Scientist: The target is a DUF86 domain-containing protein from the Patescibacteria group.
Target sequence: MKKDVFVFFEHILDSIEKVEQYLAGKKKDEFVSSDILQDALVRRLEIIGEATRNIPESARIRYPNVPWQDISDMRNKLIHEYFIVDLDVVWNVIETDLPVLKRQILEILRAERTT
Starting nanobody, numbered straight along its chain: QVQLVESGGGLVQAGGSLRLSCVVSGSDFDYLYKGWYRQAPGKQRELVAAIPGLFATEYVDSVKGRFTISKDNAKKTVYLQMNSLKPEDTADYFCNLGKERGSRDDVWGQGTQVTVSS

The predicted pose of the binder on its target:
Amino acid sequence: MKKDVFVFFEHILDSIEKVEQYLAGKKKDEFVSSDILQDALVRRLEIIGEATRNIPESARIRYPNVPWQDISDMRNKLIHEYFIVDLDVVWNVIETDLPVLKRQILEILRAERTT
Amino acid sequence: QVQLVESGGGLVQAGGSLRLSCVVSGSDFDYLYKGWYRQAPGKQRELVAAIPGLFATEYVDSVKGRFTISKDNAKKTVYLQMNSLKPEDTADYFCNLGKERGSRDDVWGQGTQVTVSS
Repeated sequence: MKKDVFVFFEHILDSIEKVEQYLAGKKKDEFVSSDILQDALVRRLEIIGEATRNIPESARIRYPNVPWQDISDMRNKLIHEYFIVDLDVVWNVIETDLPVLKRQILEILRAERTT
Repeated sequence: QVQLVESGGGLVQAGGSLRLSCVVSGSDFDYLYKGWYRQAPGKQRELVAAIPGLFATEYVDSVKGRFTISKDNAKKTVYLQMNSLKPEDTADYFCNLGKERGSRDDVWGQGTQVTVSS
């Protein structure tokens, strides 16, 4: 794995960890009532999607269980000219999908270090 | 209007397999809660499997390793592959779509009957 590809995986991991930091000790109603928190979390999801788009096909093929297309499309689906960002959808992605993605990224980083 | 149409139910012998499909129309799909529930006669409706958001999956313990939930975003379809079926899996199976688990704003299909004979 080329070293510049590791940077994209590390960007994804960093953004997930920042989401965890921003939400530490907070509940959904605090997220819904805070424009600043909403903007910060949406921006982190956008960074994850953009970093994923920069991961080359050769790396994606090595890890076919990761839903690369869904992750890379996240920005377009969260912020779209024809659709308004739905706070329930954003919260749901953070709560249910990000922990799984974090585990997958950590596994990739470990596997690529040993090969 | 949002519609959910289940299919794939039927009669099968114990140890057999069925694949349920739920086609969604009139709604967004990719990031919404997608769930399969079942209800046996005289019992409450219970969760079987879900994709609460984009790709993470959840299963009730009694079906882990036997059932697989999956989706196809292009077809707006959620599937339930049921292997190693047991008589206790006999139930009406319902598809559920919503912004979150258990919302009163969510939508249900009409159900599809699965009968597992011993």
Everything we discuss about structure or binding is a computational prediction; no experimental measurement stands behind it.

Scientist: Trial 1 is K99->L, in CDR3. What does K99 do beforehand?

Colleague: The binder's K99 lies against the target's D86 and D88 and forms a salt bridge with D86. Swapping it for leucine leaves predicted affinity about the same, so the working design stays as it is. L99 has no steady contact with the target. The lost salt bridge seems to be worth little here, perhaps because a charge pair near water gains only modestly over leaving both partners solvated.

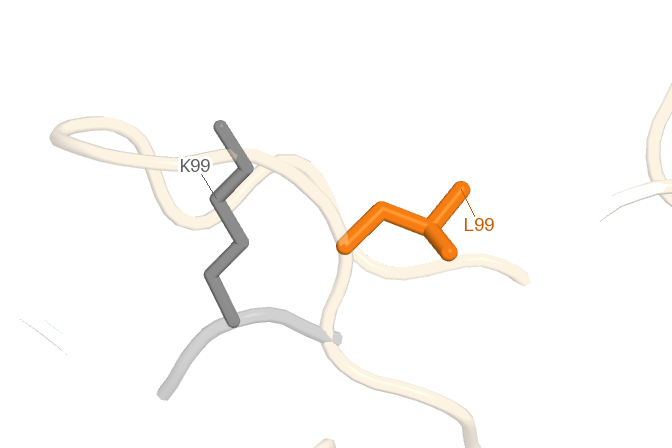
Close-up of K99->L, with the old side chain in gray and the new one in orange; target residues would be blue, but none is close enough to be drawn. Throughout, dashed lines are the polar contacts of just the one model drawn; the description keeps to bonds found in a majority of the models.

Scientist: Trial 2 keeps the positive charge at that position: K99->R. The lysine being replaced is the same one, paired with D86.

Colleague: Predicted affinity barely moves, and K99 stays. R99 forms salt bridges with both D86 and D88 in the model. Arginine and lysine carry the same charge, which probably makes them near equivalents beside these acids.

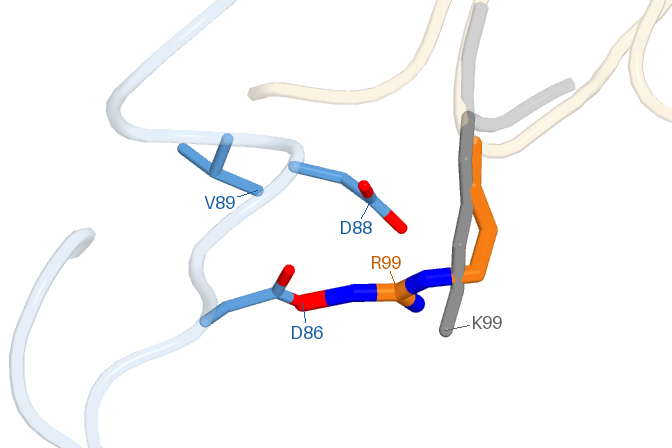
Close-up of K99->R beside the target's D86, D88 and V89.

Scientist: Trial 3 moves to CDR2, with G53->D. Glycine has no side chain, so is it touching anything?

Colleague: Only lightly: G53 sits close to the target's N92, T96 and D97. With aspartate there, predicted affinity falls sharply, and the swap is dropped. The model gives no reliable placement for D53, so its contacts can't be read. A likely reason is that a side chain has little room here, and a negative one also comes near D97.

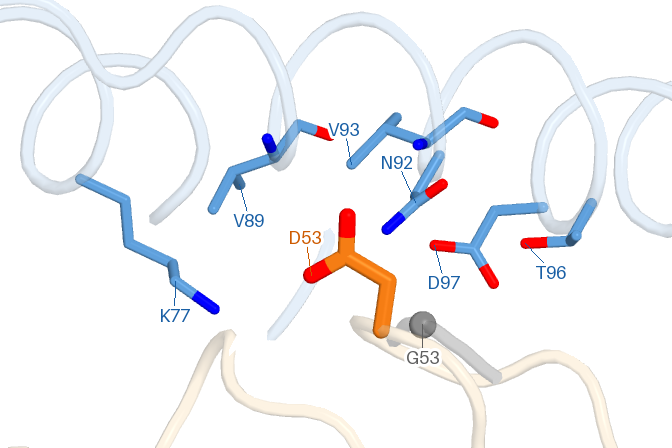
Close-up of G53->D, with the target's K77, V89, N92, V93, T96 and D97.

Scientist: Trial 4 is F55->L, also in CDR2. What does the phenylalanine hold?

Colleague: F55 rests against the target's P67, D97, V100 and L101, and its own backbone hydrogen-bonds to D97. With leucine, the modelled interaction gets weaker, so F55 remains. L55 keeps every one of those contacts by name. Elsewhere, Y31 gains a contact with L78, while D30 no longer lies against K77. Leucine is smaller and lacks the aromatic ring, so it probably covers this patch less well.

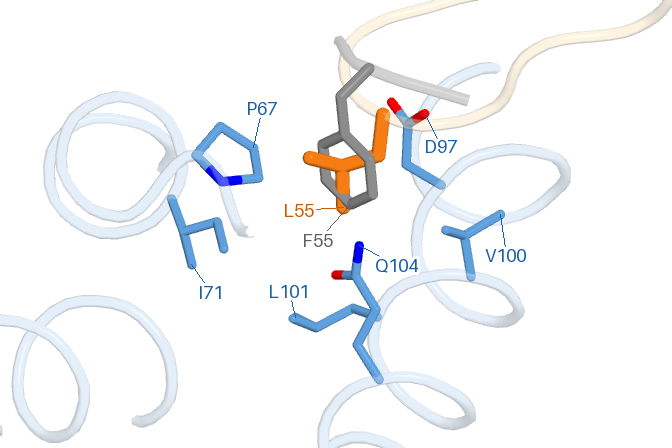
Close-up of F55->L, with the target's P67, I71, D97, V100, L101 and Q104.

Scientist: Trial 5 is P52->S, at the start of the same loop.

Colleague: P52 touches the target's T96, and its backbone hydrogen-bonds to N92. Serine brings no clear change in predicted affinity, and the working design keeps its proline. S52 makes the same two contacts, and neighboring A56 now reaches T96 as well. Since the backbone bond doesn't depend on the side chain, it is no surprise that it survives.

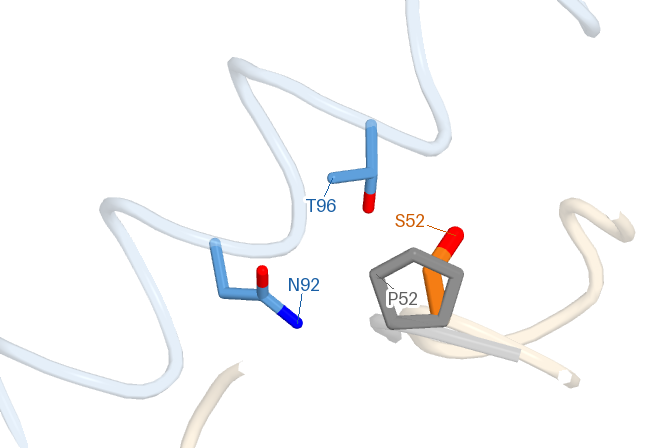
Close-up of P52->S, with the target's N92 and T96.

Scientist: Trial 6 returns to position 55 with a larger aromatic, F55->W. The starting point is again F55 against P67, D97, V100 and L101.

Colleague: Here predicted affinity increases, and W55 is carried forward into the working design. The tryptophan keeps the old contacts and adds D70, I71 and M74. Its side chain also hydrogen-bonds to the backbone of D97, alongside the bond from its own backbone. The gain probably comes from the bigger aromatic surface, the extra hydrogen bond, or both.

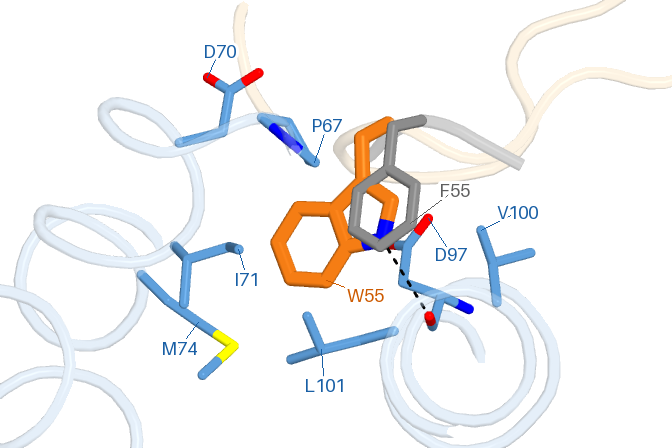
Close-up of F55->W, with the target's P67, D70, I71, M74, D97, V100 and L101.

Scientist: Trial 7 goes to CDR3, with E100->T on top of W55. What is the glutamate facing?

Colleague: Two opposite influences. It has a salt bridge with the target's K28, but it also sits near D88, another negative charge. Replacing it with threonine raises predicted affinity, so T100 joins the working design. T100 rests against D88, and the K28 salt bridge is gone. Relief from the repulsion at D88 may outweigh that loss.

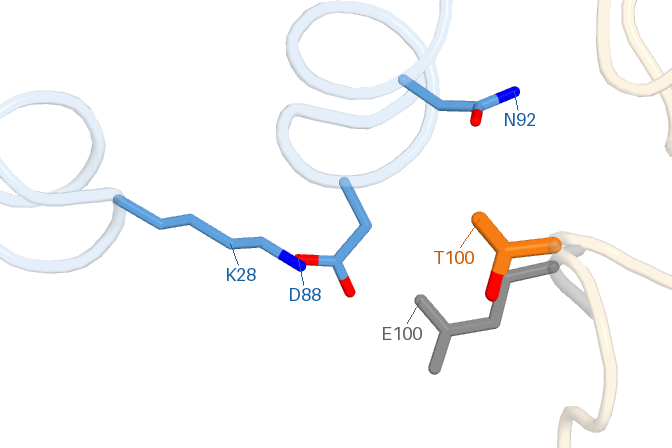
Close-up of E100->T, with the target's K28, D88 and N92.

Scientist: Trial 8 repeats K99->R, now with W55 and T100 in place. Has the lysine's role shifted?

Colleague: Somewhat. K99 now forms salt bridges with both D86 and D88, and lies against D86 and V89. Even so, arginine again leaves predicted affinity roughly level, and lysine stays. R99 keeps both salt bridges but not the lysine's other contacts. As before, one positive charge seems to serve about as well as the other.

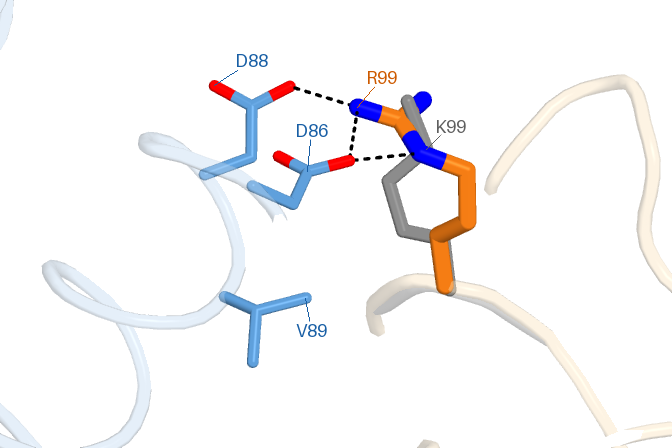
Close-up of K99->R in the updated design, with the target's D86, D88 and V89.

Scientist: Trial 9 is G102->W, further along CDR3. Tryptophan helps at 55, so does it find anything here?

Colleague: G102 has no steady contact with the target to begin with. The swap makes no real difference to predicted affinity, and G102 is retained. W102 finds no steady contact either, which fits the flat result: a large aromatic can add little where it has no target surface to cover.

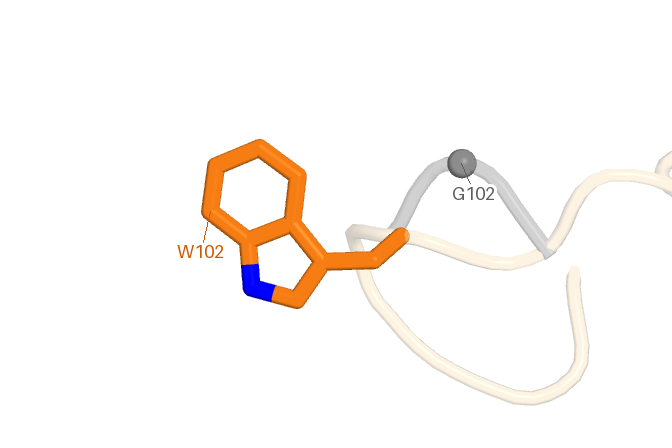
Close-up of G102->W; no target residue is close enough to be drawn.

Scientist: Trial 10 is in CDR1, D30->Q. That removes a charge while keeping a polar side chain of similar character.

Colleague: The aspartate lies against the target's K77 and forms a salt bridge with it. With glutamine, predicted affinity is lower, so D30 stays. Q30 still touches K77, but a neutral side chain can't form the salt bridge. K99 picks up a contact with D88, without making up the difference. The lost charge pair is the likeliest cause.

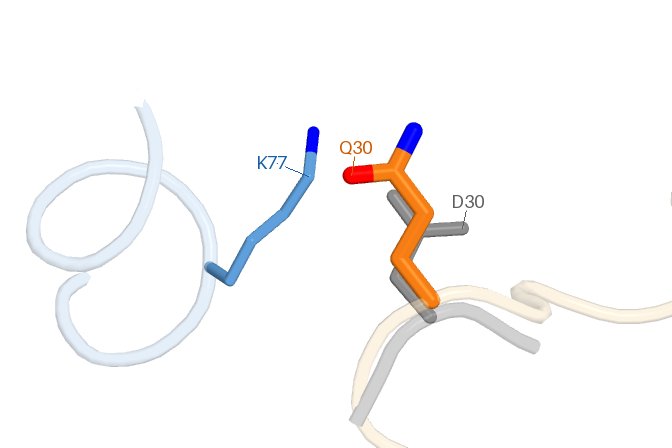
Close-up of D30->Q, with the target's K77.

Scientist: Trial 11 tries the opposite charge at the glycine, G53->R. The surroundings are still N92, T96 and D97, so could a positive side chain do better than aspartate?

Colleague: No. The modelled interaction gets much weaker, and G53 is kept. What makes this instructive is that R53 does find partners: it lies against V89, N92 and V93, and hydrogen-bonds to N92. Meanwhile P52 loses its backbone bond to N92, and A56 loses its contact with V100, though L54 gains one with D97. Both charges fail badly here, so the shared problem is more likely the bulk of a side chain than its sign.

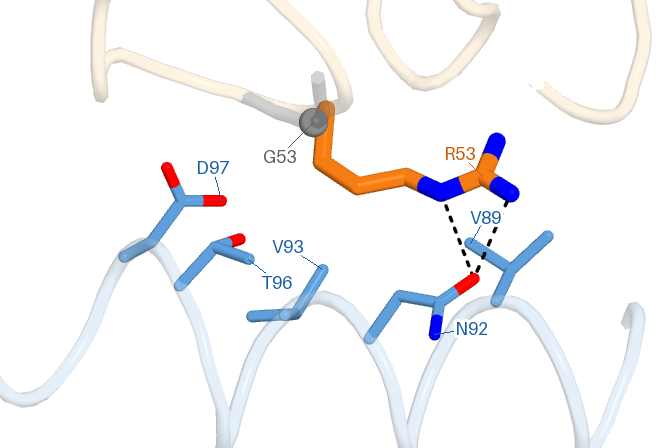
Close-up of G53->R, with the target's V89, N92, V93, T96 and D97.

Scientist: Trial 12 goes back to position 52, with P52->I. Proline still has its backbone bond to N92 and its contact with T96.

Colleague: This time predicted affinity is higher, and I52 enters the working design beside W55 and T100. Yet I52 makes the same listed contacts as proline, and A56 even drops its contact with V100. The contacts therefore don't explain the gain. A larger greasy side chain near T96 may help, which would also fit serine's lack of effect, but that is a tentative reading.

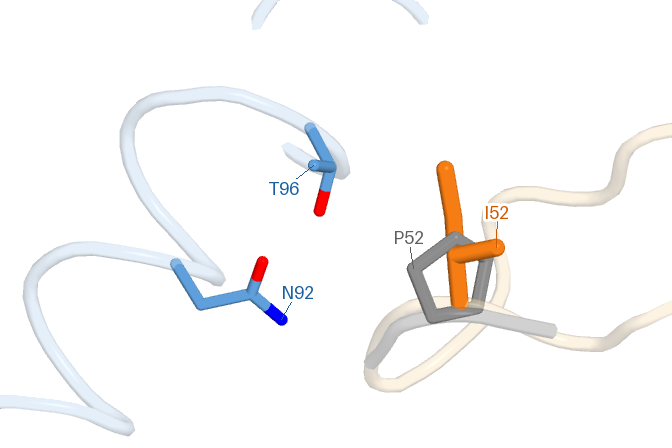
Close-up of P52->I, with the target's N92 and T96.

Scientist: Trial 13 is L54->K, in the middle of CDR2. There are acids nearby, so is there a salt bridge to be won?

Colleague: There is, but look first at what the leucine does. L54 rests on the target's M74 and V93, and its backbone hydrogen-bonds to D97. Lysine lowers predicted affinity, and L54 stays. K54 gains a salt bridge with D70 and keeps M74 and the backbone bond, but it loses V93. Y31 moves against K77 and V93, while K99 loses V89. A charged side chain probably suits this greasy spot poorly, and the new salt bridge doesn't compensate.

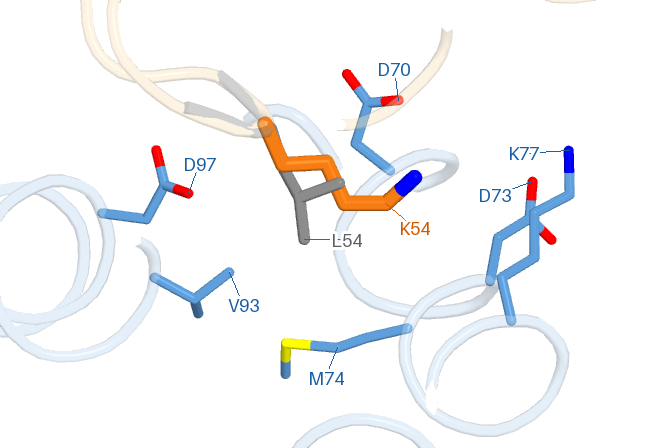
Close-up of L54->K, with the target's D70, D73, M74, K77, V93 and D97.

Scientist: Trial 14 reverses the charge at position 99: K99->D. The lysine now has salt bridges with D86 and D88 and also lies against V89.

Colleague: Predicted affinity decreases, and the lysine is kept. D99 has no steady contact, and the changes spread: D30 loses both its salt bridge and its contact with K77, and Y31 loses V89. New contacts from L32 to N92 and from R101 to D88 don't rescue it. Repulsion between D99 and the target's two acids is the likely trigger. Neutral leucine was tolerated in the starting design, so a negative charge looks worse than none.

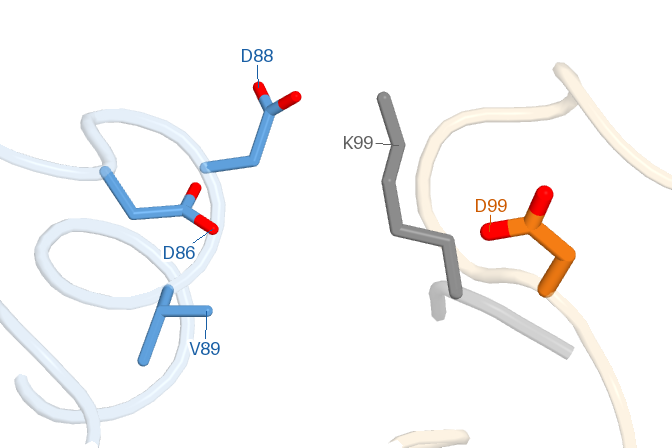
Close-up of K99->D, with the target's D86, D88 and V89.

Scientist: Trial 15 is L54->F, an uncharged and bulkier choice against M74 and V93.

Colleague: Predicted affinity holds steady, so leucine keeps its place. F54 touches more of the target, namely D70, M74, K77, L78 and V93, and the backbone bond to D97 remains. However, D30 now sits near D70, a like charge that may offset some of the benefit.

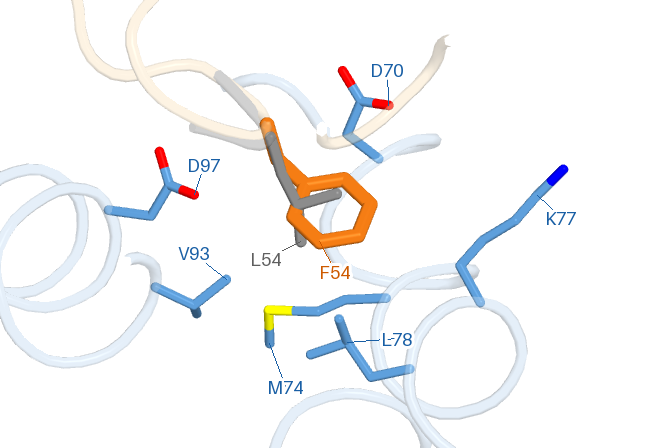
Close-up of L54->F, with the target's D70, M74, K77, L78, V93 and D97.

Scientist: Trial 16 is L54->M, which is greasy but more flexible. The leucine's contacts are as before.

Colleague: Again there is no meaningful shift in predicted affinity, and L54 stays. M54 reaches M74, K77, L78 and V93 with the backbone bond intact, and Y31 gains K77 and L78. The added contacts don't show up as a gain, and the model doesn't say why. Greasy side chains simply seem interchangeable here.

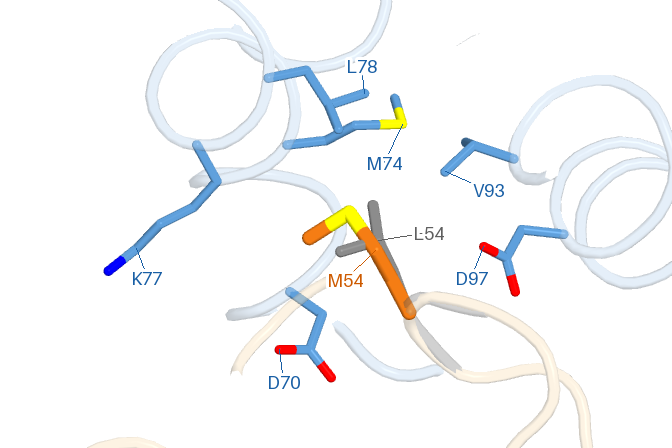
Close-up of L54->M, with the target's D70, M74, K77, L78, V93 and D97.

Scientist: So which design comes out best overall?

Colleague: The one carrying P52->I, F55->W and E100->T. Its predicted affinity is far higher than the starting design's.
Final nanobody: QVQLVESGGGLVQAGGSLRLSCVVSGSDFDYLYKGWYRQAPGKQRELVAAIIGLWATEYVDSVKGRFTISKDNAKKTVYLQMNSLKPEDTADYFCNLGKTRGSRDDVWGQGTQVTVSS

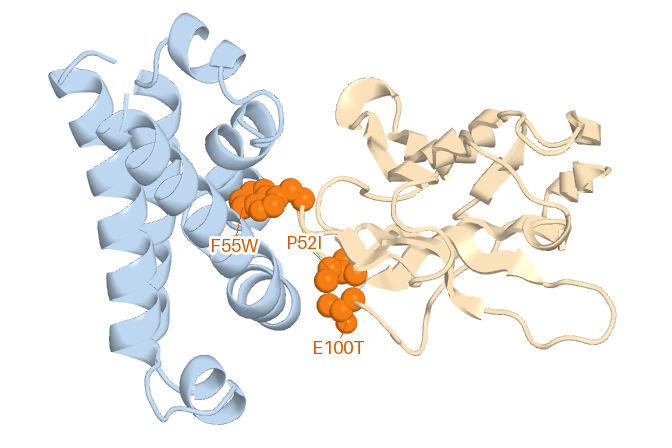
The whole final complex, with the target in pale blue, the binder in pale orange, and the side chains that differ from the start as orange spheres.

Scientist: What does this target want from a binder, then?

Colleague: The predictions favor a large aromatic at 55, over the target's P67, I71, M74, V100 and L101: tryptophan beats phenylalanine, which beats leucine. Position 54 wants a greasy side chain against M74 and V93; leucine, methionine and phenylalanine rank alike, and lysine does worse. At 52, isoleucine is favored over proline, with serine no better than proline, though the contacts don't show why.

Charge matters around the edges. D30 should stay negative to pair with K77. Near D86 and D88, position 99 accepts lysine or arginine, and leucine cost nothing in the starting design, but aspartate should be avoided. At 100, threonine is favored over glutamate, which faces D88.

Keep G53 as glycine, since both side chains tried there are predicted to be very damaging. Don't expect bulk to help at 102, where nothing meets the target. K71 and N73, in the framework, both bond to D70 in the final model, but neither was varied, so their importance remains open.